The target is a PqqD family peptide modification chaperone from an Actinomycetes bacterium.

Target sequence: MMPFADEVVRSGFVPIPGASVVAAYLDDEAVLYDTSSRHSALLNRTSMVIWSGCDGRATVSEICARVARLFSLPSTAVEADVEAAIRRFGESGFLHGVDPAPEMVPPDS

Starting minibinder sequence: MDDEELYKVLSFILRYHLRNGIGSPDVLEELIFIVPQLRKGNYEEARKSFRELIERDPEISELYKKYFQ

Predicted structure:
Amino acid sequence: MMPFADEVVRSGFVPIPGASVVAAYLDDEAVLYDTSSRHSALLNRTSMVIWSGCDGRATVSEICARVARLFSLPSTAVEADVEAAIRRFGESGFLHGVDPAPEMVPPDS
Amino acid sequence: MDDEELYKVLSFILRYHLRNGIGSPDVLEELIFIVPQLRKGNYEEARKSFRELIERDPEISELYKKYFQ
């Protein structure tokens, strides 16, 4: 329900993948899976590229630069998409130290 | 089945499971760990896992027959 504070997804923020999160890269998509919560997500090409930069060492600014380079765009053209994707990763519970958005959590299946 | 075809089949099954909910959550875990093995060249283990999955899971077996037979 409550998103990241804007300060959290600033250019200096370093997104860290959750310790239980694994990724499978499939051509132009990726699958994220949290082995502890059993939550999963299918990422489109843009989100896949952004997630691949979330290595726990790169800042949001550095991820933007990488994405911009891969798509042959200025960094300013991709900033909003990168920030939104990282915010969604955190809200979905895929980032270390970030709680998922307070909406319905599916029961275990 | 050659290595590229095996990758295409496993990728399709994984995407289908995620989009449609076919198969158990254990299918997802199994496939998530198999796909990186293909990237490392561990095709024999992946083939074994694929055969066991087809034998064990009727929904996945029917999916395979429908789209790859």

All structures here are computed, and the effects on binding are predictions that no experiment has tested.

## Round 1: L14R

The mutation L14R, in the binder's first helix, ranks far worse than the starting design. Leu14 rests against the target's Leu26 and Val31, whereas the arginine variant has no reliably predicted binding position. A likely reason is the cost of burying a charge against two hydrophobic side chains. Leucine stays.

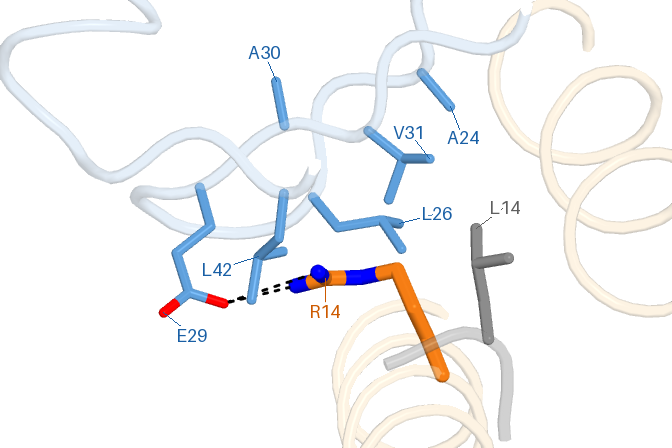
L14R, with the old side chain in gray, the new one in orange and target residues, including Leu26 and Val31, in blue. Only one of the repeated predictions is pictured each time, with dashes for its possible hydrogen bonds; the text counts only contacts that most of the models share.

## Round 2: R15H

One position along, R15H has a negative predicted effect and is dropped. The binder's Arg15 lies against the target's Leu26 and forms a salt bridge with the target's Glu29. Histidine, shorter and mostly uncharged, probably cannot do both jobs, though the modeled complex is too uncertain to show its contacts.

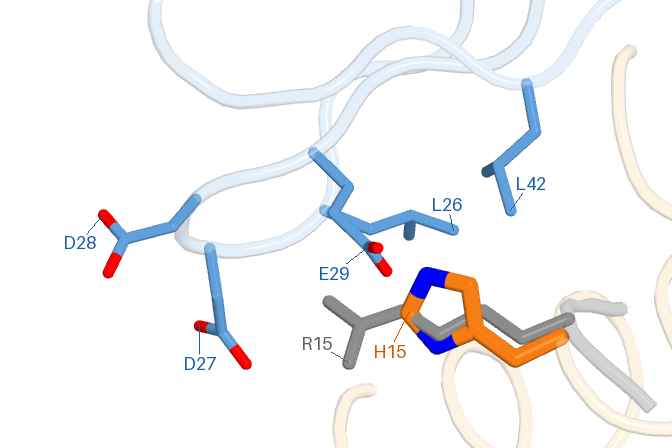
R15H near the target's Leu26, Glu29 and Leu42.

## Round 3: D3A

D3A ranks better than the starting design and is carried forward. Neither aspartate nor alanine makes a lasting contact with the target from this spot early in the first helix, so the contacts do not explain the gain.

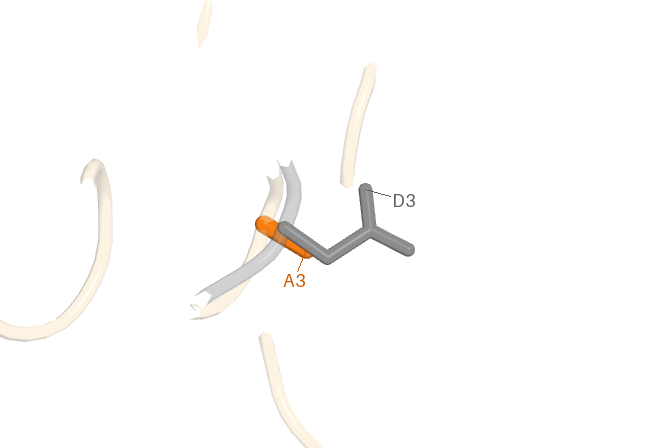
D3A, with no target residue close enough to be drawn.

## Round 4: P36I

In the second helix, P36I is predicted to stabilize the complex greatly, and it joins D3A in the best design so far. Proline touches only the target's Ala24, while isoleucine covers Val22, Ala23 and Ala24 along a strand. The binder also gains packing through Tyr7, Pro25 and Val35, although its Arg39 loses a salt bridge to the target's Asp27.

The benefit may have two sources: isoleucine buries more hydrophobic surface, and it restores the backbone hydrogen bond donor that proline denies a helix.

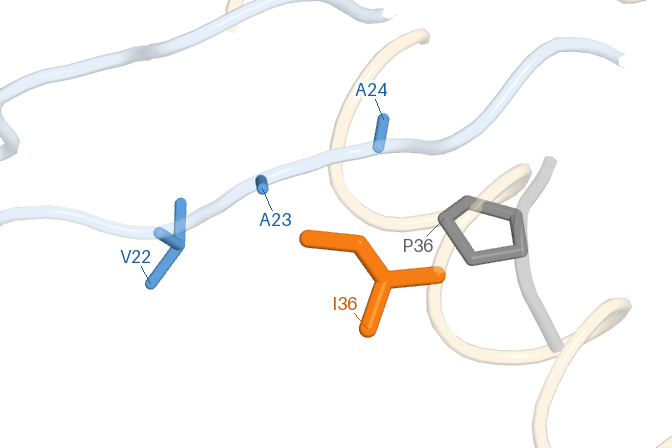
P36I beside the target's Val22, Ala23 and Ala24.

## Round 5: Y7F

Predicted affinity is higher with Y7F, which is also kept. Tyr7, in the binder's first helix, packs against the target's Leu26 and Asp27 and hydrogen bonds to Asp27's backbone and side chain. Phenylalanine keeps the packing without those bonds. The ring seems to be what matters, perhaps because the hydroxyl's bonds do not repay the cost of taking it out of water.

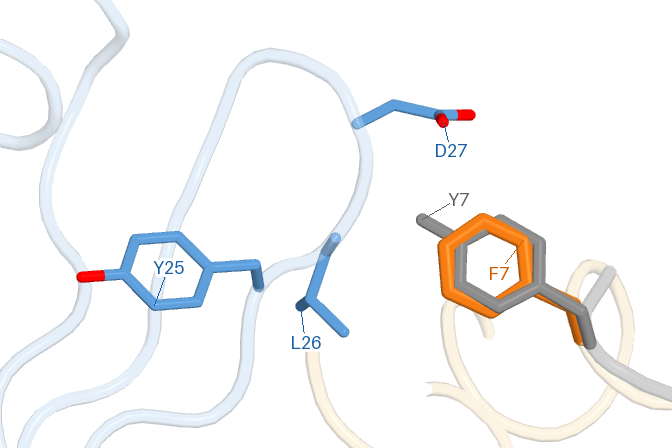
Y7F with the target's Tyr25, Leu26 and Asp27.

## Round 6: E29G

E29G, in the second helix, is computed to be unfavorable. The binder's Glu29 packs against the target's Tyr33, hydrogen bonds to it and forms a salt bridge with the target's Arg38. Glycine only grazes Tyr33, and the backbone hydrogen bond from the binder's Pro25 to Arg38 disappears too. These losses, along with glycine's tendency to loosen helices, plausibly explain the drop. Glutamate stays.

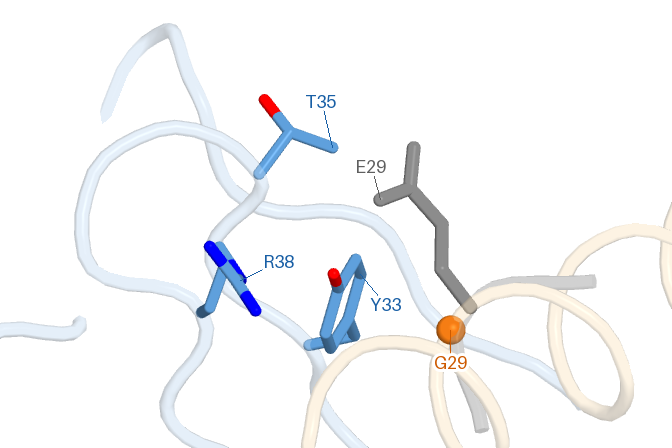
E29G facing the target's Tyr33, Thr35 and Arg38.

## Round 7: E29T

At the same position, E29T ranks worse than the best design so far and is set aside. Threonine preserves both the packing and the hydrogen bond with the target's Tyr33, but the target's Arg38 loses its salt bridge and its hydrogen bond with the binder's Pro25. This suggests that satisfying Tyr33 is only part of glutamate's job.

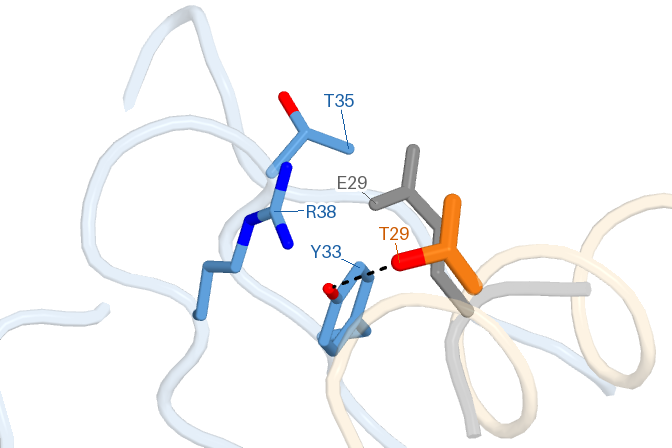
E29T with the target's Tyr33, Thr35 and Arg38.

## Round 8: E55K

The charge reversal E55K leaves predicted affinity about the same and is not adopted. Position 55 lies in the binder's third helix, where neither side chain consistently reaches the target, so its charge probably matters little.

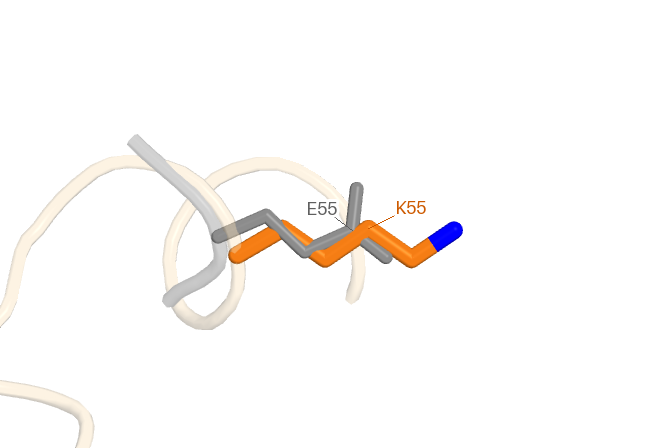
E55K, with no target residue within drawing range.

## Round 9: I32V

I32V ranks about level with the best design so far, so isoleucine remains. From the binder's second helix, Ile32 touches the target's Val31 and Tyr33, while the smaller valine reaches only Tyr33. New packing by the binder's Leu18 and Leu28 may make up the difference.

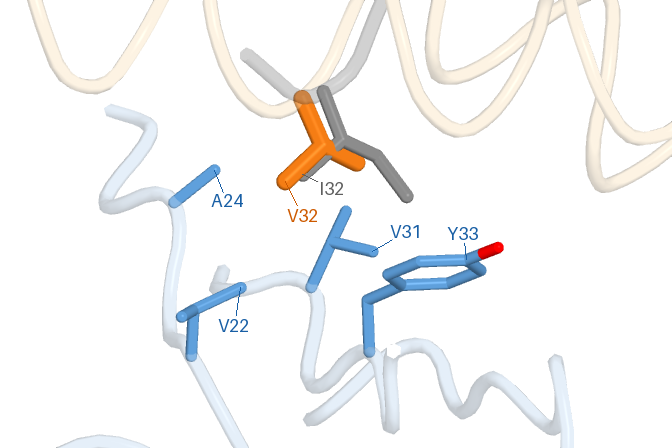
I32V among the target's Val22, Ala24, Val31 and Tyr33.

## Round 10: H17E

The predicted effect of H17E is roughly neutral, and it is not carried forward. Although position 17 lies between interface residues in the binder's first helix, neither histidine nor glutamate holds a contact with the target, which may explain the tolerance.

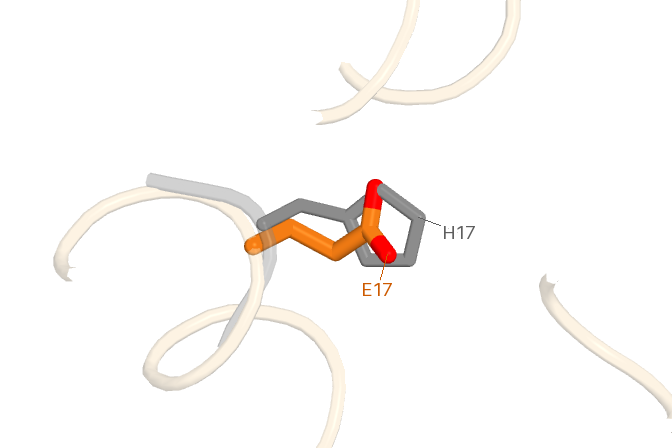
H17E, with no target residue near enough to appear.

## Round 11: E29I

E29I is predicted to destabilize the complex substantially and is discarded. Isoleucine packs against the target's Tyr33 and Thr35 but offers neither glutamate's hydrogen bond to Tyr33 nor its salt bridge to Arg38. The binder's Pro25 again loses its hydrogen bond, and its Ile36 loses contact with the target's Val22. Extra packing, here and elsewhere, apparently cannot replace the polar network.

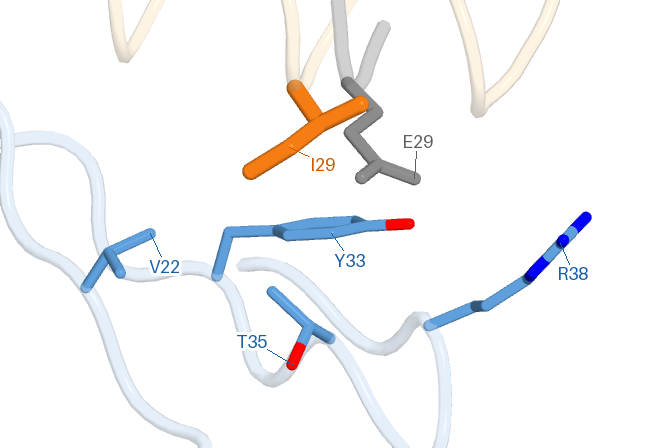
E29I near the target's Val22, Tyr33, Thr35 and Arg38.

## Round 12: R15N

With R15N, predicted affinity is lower, so arginine stays. Asparagine hydrogen bonds to the target's Glu29 in place of the salt bridge and no longer packs against the target's Leu26. A short, neutral side chain seems an incomplete substitute for arginine's reach and charge.

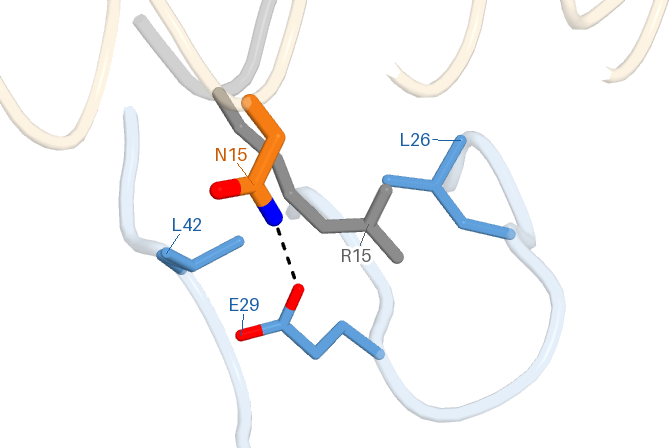
R15N beside the target's Leu26, Glu29 and Leu42.

## Round 13: I36F

I36F ranks worse and is not kept. Phenylalanine touches the same target residues as isoleucine: Val22, Ala23 and Ala24. Elsewhere some packing is gained, but the binder's Leu14 and Phe33 lose touch with the target's Val31 and Val22, respectively, and the binder's Glu29 loses its hydrogen bond to the target's Tyr33. The bulkier ring may nudge the binder out of its fit.

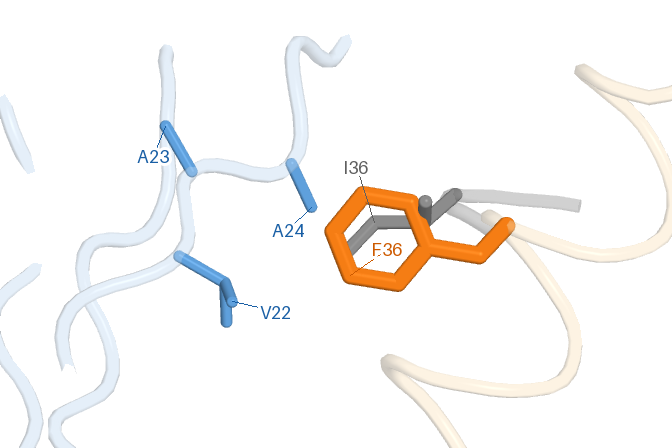
I36F against the target's Val22, Ala23 and Ala24.

## Round 14: R15F

The predicted effect of R15F is strongly negative, leaving the best design so far unchanged. Phenylalanine packs against the target's Leu26, Glu29 and Leu42, but the salt bridge is gone, and the binder's Arg19 no longer touches Leu42. Covering a carboxylate with a nonpolar ring while removing a charged partner probably costs more than the packing returns.

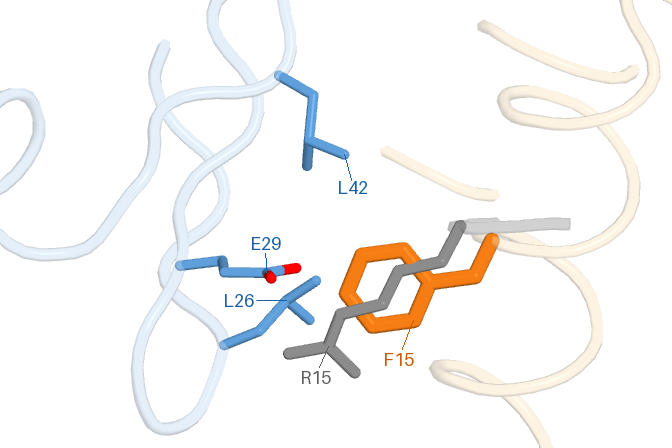
R15F with the target's Leu26, Glu29 and Leu42.

## Round 15: L14E

L14E is computed to be highly unfavorable and is dropped. Glutamate touches the target's Val31 as leucine does, but in the binder's second helix, Pro25 and Glu29 lose their polar links to the target's Arg38, and Glu29 its hydrogen bond to the target's Tyr33. As with arginine, a charge seems poorly suited to this hydrophobic spot, and the disturbance appears to spread.

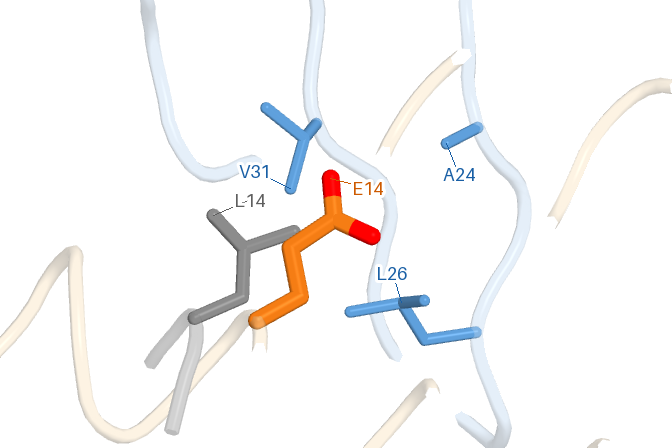
L14E near the target's Ala24, Leu26 and Val31.

## Round 16: L14P

L14P ranks far worse, so leucine is retained. Proline loses leucine's contact with the target's Val31, and the binder's Pro25 and Glu29 lose their hydrogen bonds to the target. Beyond giving up hydrophobic packing, a proline here probably distorts the first helix.

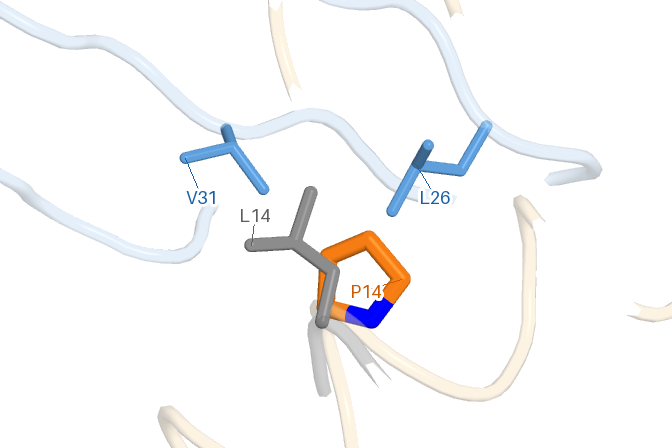
L14P beside the target's Leu26 and Val31.

## What the target wants

The best design overall carries D3A, P36I and Y7F. It ranks far better than the start, and its interface is predicted with confidence.

Final sequence: MDAEELFKVLSFILRYHLRNGIGSPDVLEELIFIVIQLRKGNYEEARKSFRELIERDPEISELYKKYFQ

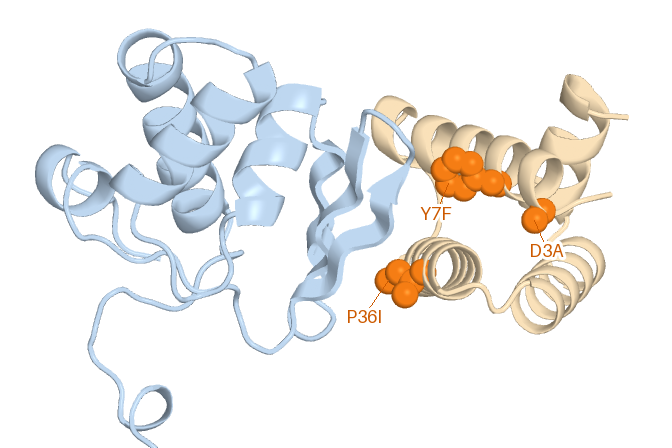
The final complex, with the target in pale blue, the binder in pale orange and the side chains changed by D3A, Y7F and P36I as orange spheres.

The predictions favor two helices that lay hydrophobic side chains across the target's strands. On the binder, that means phenylalanine at 7 against the target's Leu26 and Asp27, leucine at 14 against its Val31, and isoleucine at 36 along its Val22 to Ala24. Binder position 32 accepts either isoleucine or valine beside the target's Tyr33.

Around that patch, they favor complementary charges. The binder's Arg15 and Arg19 pair with the target's Glu29, and the binder's Asp26 and Glu29 with the target's Arg38, though of these four only positions 15 and 29 were varied. Away from the contacts, alanine is preferred to aspartate at binder position 3, and the mutations at 17 and 55 make little difference.

The predictions argue against a charge or proline at binder position 14, proline or a bulky ring at 36, and trading the salt bridges at 15 and 29 for neutral side chains, even ones that add packing.